# Fitting a nanobody to a MerR family regulator

A phenylalanine on one of the target's helices sat in the middle of the binding site, with leucines and a second, loop-borne phenylalanine nearby and charged side chains around the edge. The target was a MerR family transcriptional regulator from Aurantimonas, possibly a single domain of it, and the binder was a 123-residue nanobody.

Target sequence: MNLAIGDLSRRTGVKIPTIRYYEEIGLLPAPPRSAGNRRLYGEAHLRRLGFVRHARELGFDIEAIRELLDLAGHPTRPCAKADEIATAHLADIDRKRSEEHTS

Starting nanobody: QVQLVESGGGLVQAGGSLRLSCAASGATDSILIMTWFRQAPGKEREFVAAVAVKRDVTTYLPSVKGRFTISRDNAKNTVYLQMSSLKPEDTAVYYCGGIALSGGVDFSFVNYWGQGTQVTVSS

All structures and effects described here were computed, and none was confirmed by experiment. Each candidate was compared with its parent, the best design up to that point. Mutations always refer to the nanobody, whose residues are numbered sequentially rather than by an antibody scheme.

## 1. R55Q, L101I, F107Y and F109Y

In CDR2, R55 formed a salt bridge with target E67. In CDR3, L101 lay against target F51, L69 and H74, F107 against target R11, L46 and G50, and F109 against target H54 and L58. Together the four mutations were predicted to be severely damaging. The candidate could not be placed reliably on the target, so there were no new contacts to inspect and no way to single out a cause.

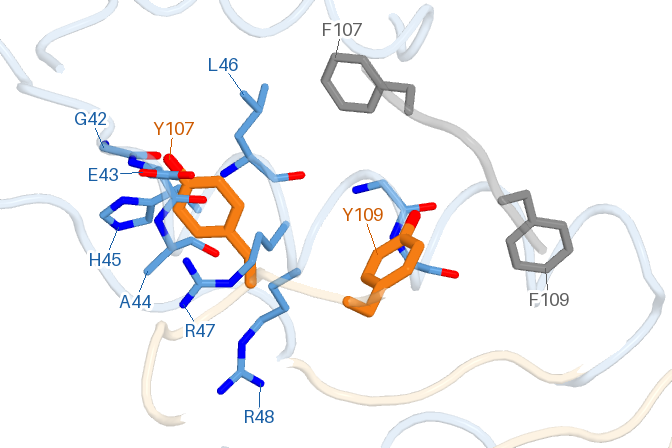
F107Y and F109Y laid onto the parent's pose near target L46, R47, G50 and F51, with old side chains in gray, new ones in orange and target residues in blue. Here and below, any dashes link polar atoms that lie close in one sampled model; only those that persist from model to model count as bonds in the text.

## 2. L32F

L32, in CDR1, touched target F51 and A72. With phenylalanine in its place, the candidate ranked lower, and its position on the target was uncertain. Both side chains are hydrophobic, so shape is the likelier explanation: a rigid ring may not fit where leucine did.

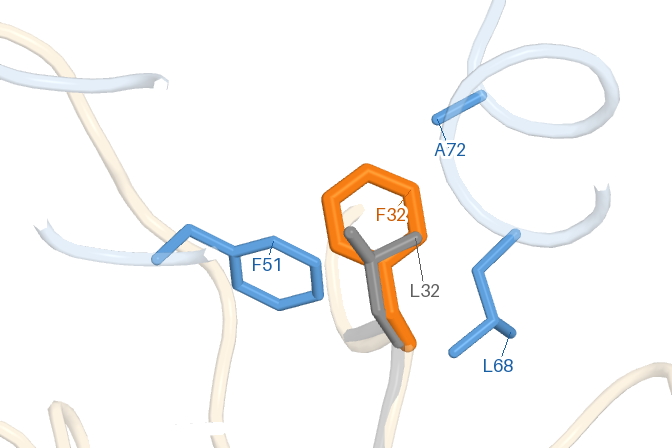
L32F laid onto the parent's pose, beside target F51, L68 and A72.

## 3. F107L

The ring of F107 rested against target R11, L46 and G50. Leucine was predicted to be tolerated, with no clear gain, and the parent was kept. It retained target R11 and L46 and exchanged G50 for T12, suggesting that this edge of the site did not require an aromatic ring.

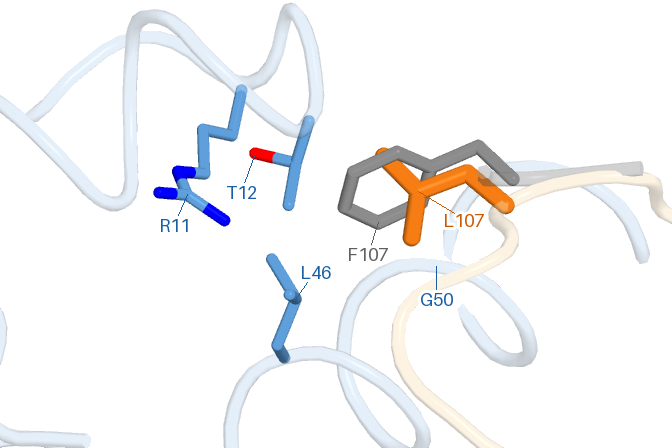
F107L with target R11, T12, L46 and G50.

## 4. L32M, A52V, V53L and G103L

L32 contacted target F51 and A72, and A52 contacted target L68. V53 had no consistent partner, while G103 only grazed target R47. The predicted effect was strongly negative, and no dependable binding mode emerged. Added bulk or the loss of a flexible glycine could have been responsible, but the four mutations could not be judged separately.

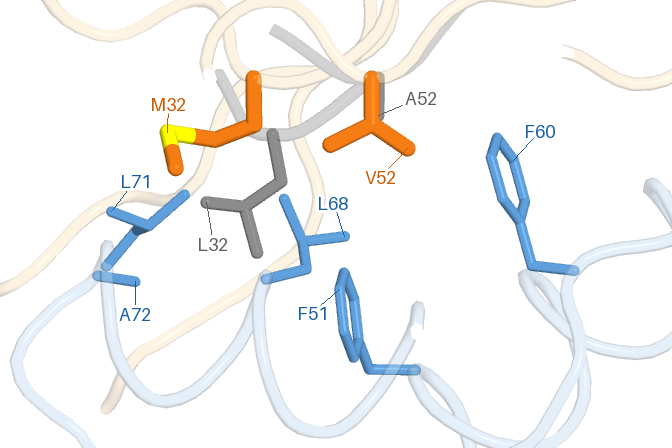
L32M and A52V near target F51, F60, L68, L71 and A72.

## 5. L32I, L101T, G103Q and G104E

Both leucines touched target F51, with L32 also reaching A72 and L101 reaching L69 and H74. The two glycines just brushed target R47. This set was predicted to impair binding, and the modelled complex was too uncertain to interpret. It reshaped two neighbours of target F51, made one of them polar and probably stiffened CDR3, any of which might have mattered.

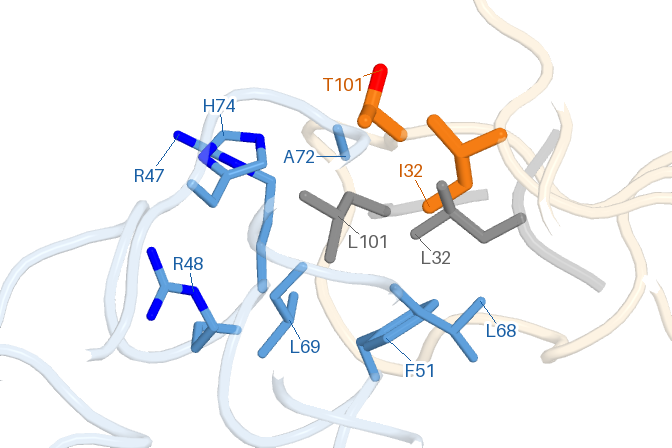
L101T and L32I near target R47, F51, L68, L69, A72 and H74.

## 6. I33Q, R55S, G103D and G104E

I33 sat among target F51, F60 and L68, R55 paired with target E67, and the glycines skimmed target R47. The candidate ranked far lower and had no trustworthy placement. A polar amide among three hydrophobic side chains is a plausible liability, although I33Q was not tested alone. Any attraction between the new acidic residues and target R47 was not enough to rescue the set.

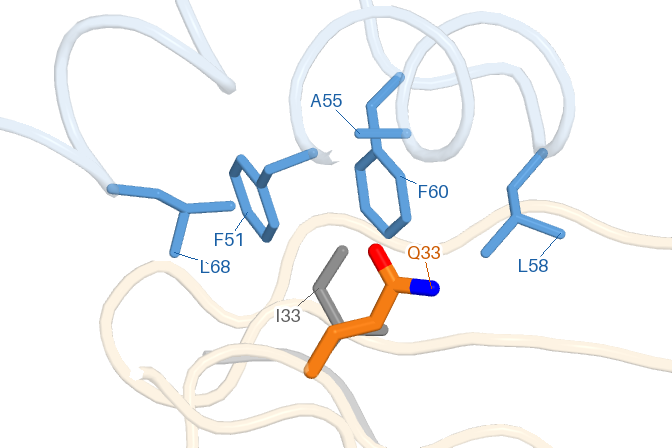
I33Q laid onto the parent's pose, among target F51, A55, L58, F60 and L68.

## 7. R55L

Here R55, the salt-bridge partner of target E67, was changed on its own. Leucine was predicted to improve binding greatly, and this candidate became the parent.

L55 lay along a target helix, touching A64, E67, L68 and L71. An exposed salt bridge often contributes little, because water already solvates both charges well, whereas leucine could cover a largely nonpolar surface. That burial probably explains the gain. Glutamine and serine would offer less of it, though they had appeared here only alongside other mutations.

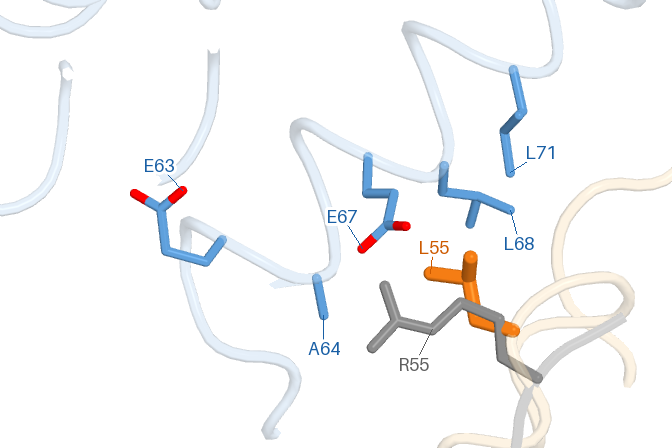
R55L with target E63, A64, E67, L68 and L71.

## 8. S102E

S102, in CDR3, made a backbone hydrogen bond with target R47. Glutamate left the ranking essentially unchanged and was not carried forward. E102 made only glancing contact with the arginine, a reminder that placing opposite charges near each other does not guarantee a salt bridge.

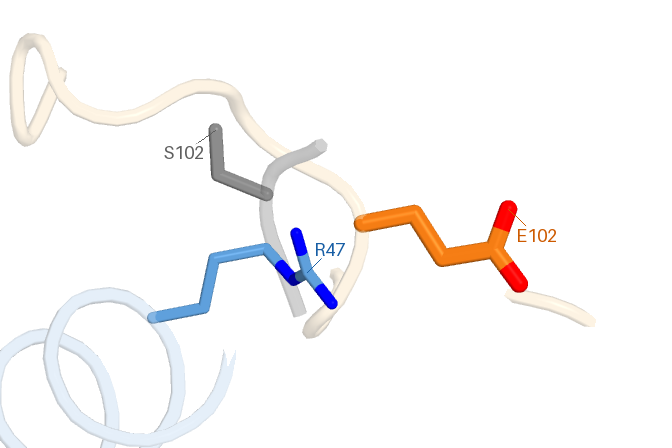
S102E beside target R47.

## 9. F107P

In the current parent, F107 touched target L46 and G50 and made a backbone hydrogen bond with target H54. The predicted effect of proline was neutral, so the parent stayed. P107 kept just a faint contact with target H54. That so much could be given up at no clear cost suggested that this position contributed little.

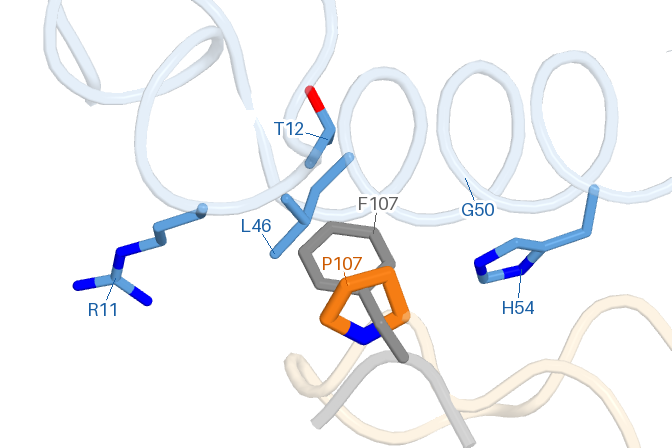
F107P with target R11, T12, L46, G50 and H54.

## 10. F109Y

F109 leaned on target H54 and L58. Tyrosine was predicted to be tolerated but offered no advantage, and it was not adopted. The ring stayed against target H54 and lost L58, while the added hydroxyl apparently found no useful partner.

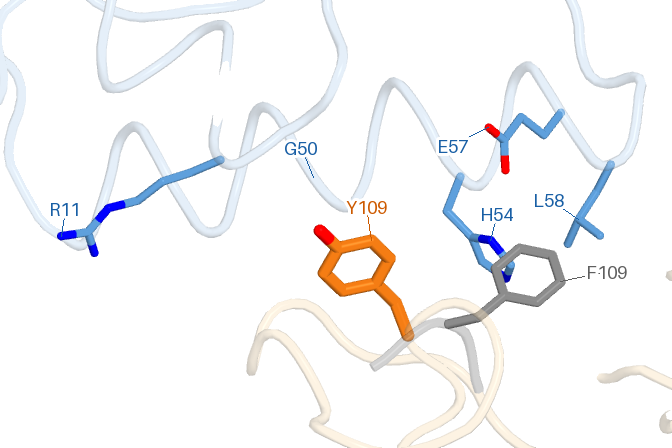
F109Y with target R11, G50, H54, E57 and L58.

## 11. V57T

V57, in CDR2, touched target F60. The threonine candidate ranked level with the parent, which was retained. Threonine has nearly the shape of valine and preserved the contact, so the position seemed to have room for a polar group.

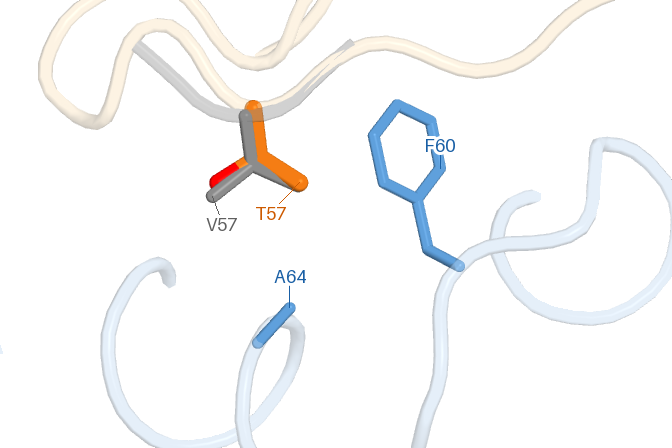
V57T beside target F60 and A64.

## 12. L32G

L32 now contacted target F51, L68 and A72. Removing its side chain was predicted to be damaging. G32 had no steady partner, and nearby contacts shifted: nanobody L101 gained target L68 and A72 but lost L69, and nanobody I33 lost target A55. L101 seemed to move toward the vacancy without making up for it. Since phenylalanine had also ranked lower, this spot probably called for something of leucine's size and shape.

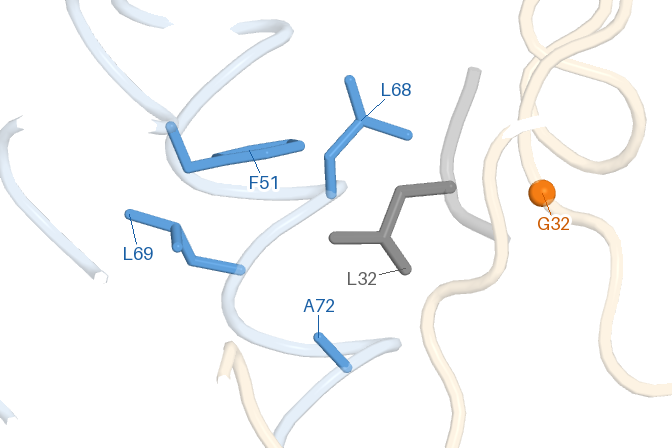
L32G with target F51, L68, L69 and A72.

## 13. V57M

The valine next to target F60 was this time replaced by the longer methionine. The predicted effect was negligible, and the parent again stood. M57 touched target A64 instead of F60, while nanobody I33 picked up target L58. As with threonine, the position appeared permissive.

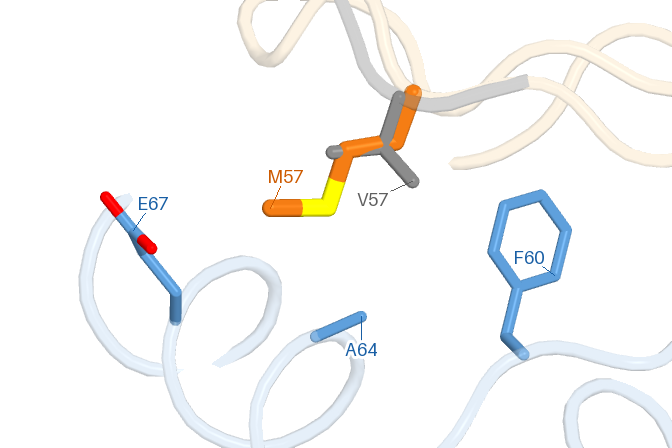
V57M with target F60, A64 and E67.

## 14. I33F, L101F, S102E and G104R

I33 touched target F51, A55, F60 and L68, and L101 touched target F51 and L69. S102 had its backbone hydrogen bond with target R47, which G104 scarcely reached. The combination was predicted to impair binding.

F33 kept the same partners, and F101 added target R48 and H74. E102 lost the hydrogen bond, and R104 found no lasting partner. Elsewhere, nanobody V105 gained target R47, and nanobody F109 gained target F51 and A55. These extra contacts do not explain the decline. S102E had been neutral alone, so crowding by the new rings or the loss of the glycine were more likely causes, though none was isolated.

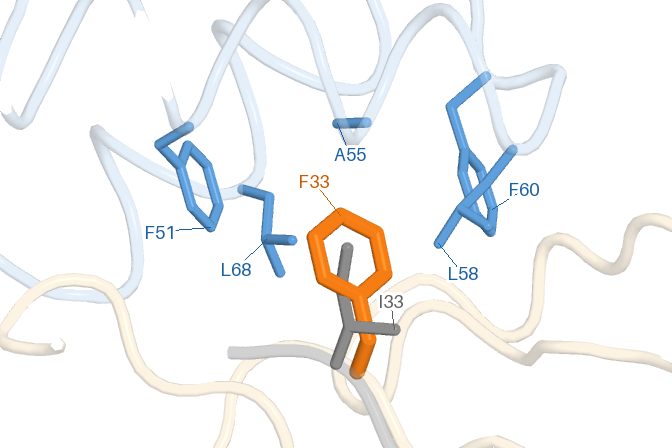
I33F among target F51, A55, L58, F60 and L68.

## 15. A52L

The methyl group of A52, in CDR2, touched target F60 and L68. Leucine was predicted to be advantageous, and the candidate took over as parent, with L55 retained.

L52 kept both partners and extended to target A64, probably filling space that alanine had left open. Its surroundings adjusted: nanobody I33 traded target L68 for L58, nanobody L32 lost target A72, and nanobody L101 lost target L69. Valine at this position had been part of the much lower-ranked candidate 4, but that mixed result had not shown that a larger residue was unwelcome.

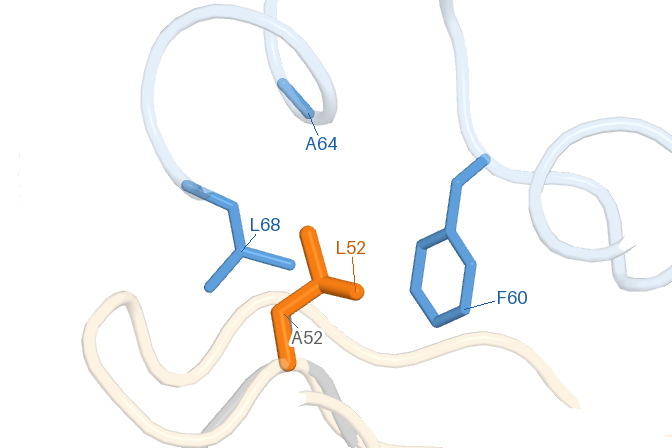
A52L with target F60, A64 and L68.

## 16. V57S, A100T, D106S and F107P

V57 contacted target F60, and A100 lightly touched target F51. Neither D106 nor F107 had a stable partner in this parent. The predicted effect was positive, and all four mutations were kept.

S57 stayed against target F60, T100 and S106 only brushed target F51 and H54 respectively, and P107 remained unengaged. Other residues changed more: nanobody L101 gained target R47, F109 gained target F51 and A55, and I33 lost target A55 and L58. The mutations may have helped CDR3 settle against the site, but none can take the credit alone, and F107P by itself had been neutral in an earlier parent.

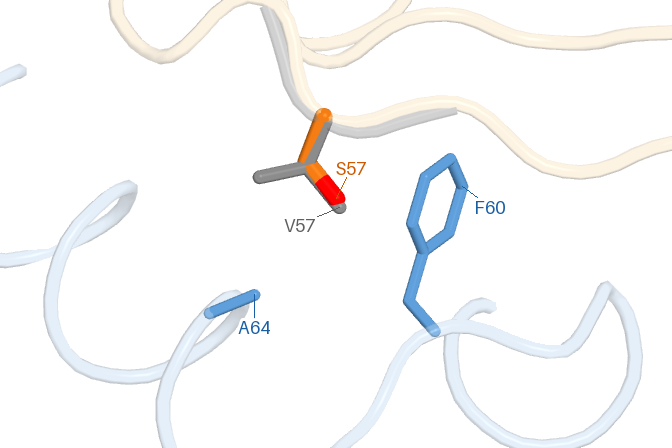
V57S beside target F60 and A64, with the parent laid onto the new pose.

## The final design and what the target favored

Candidate 16 was the best design overall. It carried A52L, R55L, V57S, A100T, D106S and F107P, ranked far higher than the starting nanobody and had a confidently predicted interface.

Final nanobody: QVQLVESGGGLVQAGGSLRLSCAASGATDSILIMTWFRQAPGKEREFVAAVLVKLDSTTYLPSVKGRFTISRDNAKNTVYLQMSSLKPEDTAVYYCGGITLSGGVSPSFVNYWGQGTQVTVSS

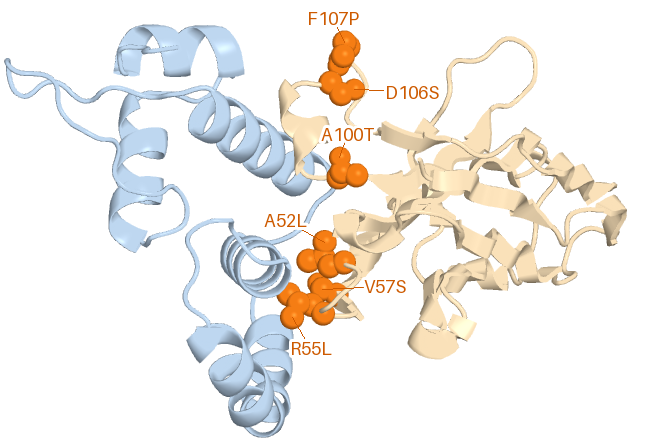
The whole final complex, with the target in pale blue, the nanobody in pale orange and side chains that differ from the start as orange spheres.

The predictions favored hydrophobic coverage of target F51, F60 and L68. Nanobody L32, I33, I99, L101 and F109 surrounded target F51, while nanobody I33, A50, L52, S57 and T59 met target F60. Target L58 lay against nanobody F47 and F109, and its backbone made a hydrogen bond with nanobody T59. Of these, F47, A50, T59 and I99 were never varied, so their importance was inferred from contacts alone.

The clearest predicted gains came from leucines at nanobody positions 52 and 55, which covered the target helix from A64 to L71. At 55, this nonpolar contact was preferred to a salt bridge. Position 32 favored leucine over both glycine and phenylalanine. Position 57 accepted polar and nonpolar residues, 107 needed no ring, and 109 took either phenylalanine or tyrosine.

The predictions argued against emptying or overfilling position 32, and gave no reward for glutamate at 102 near target R47. More tentatively, they favored keeping aliphatic residues at 33 and 101 and glycines at 103 and 104, since every candidate that altered these ranked lower, though always with several mutations at once.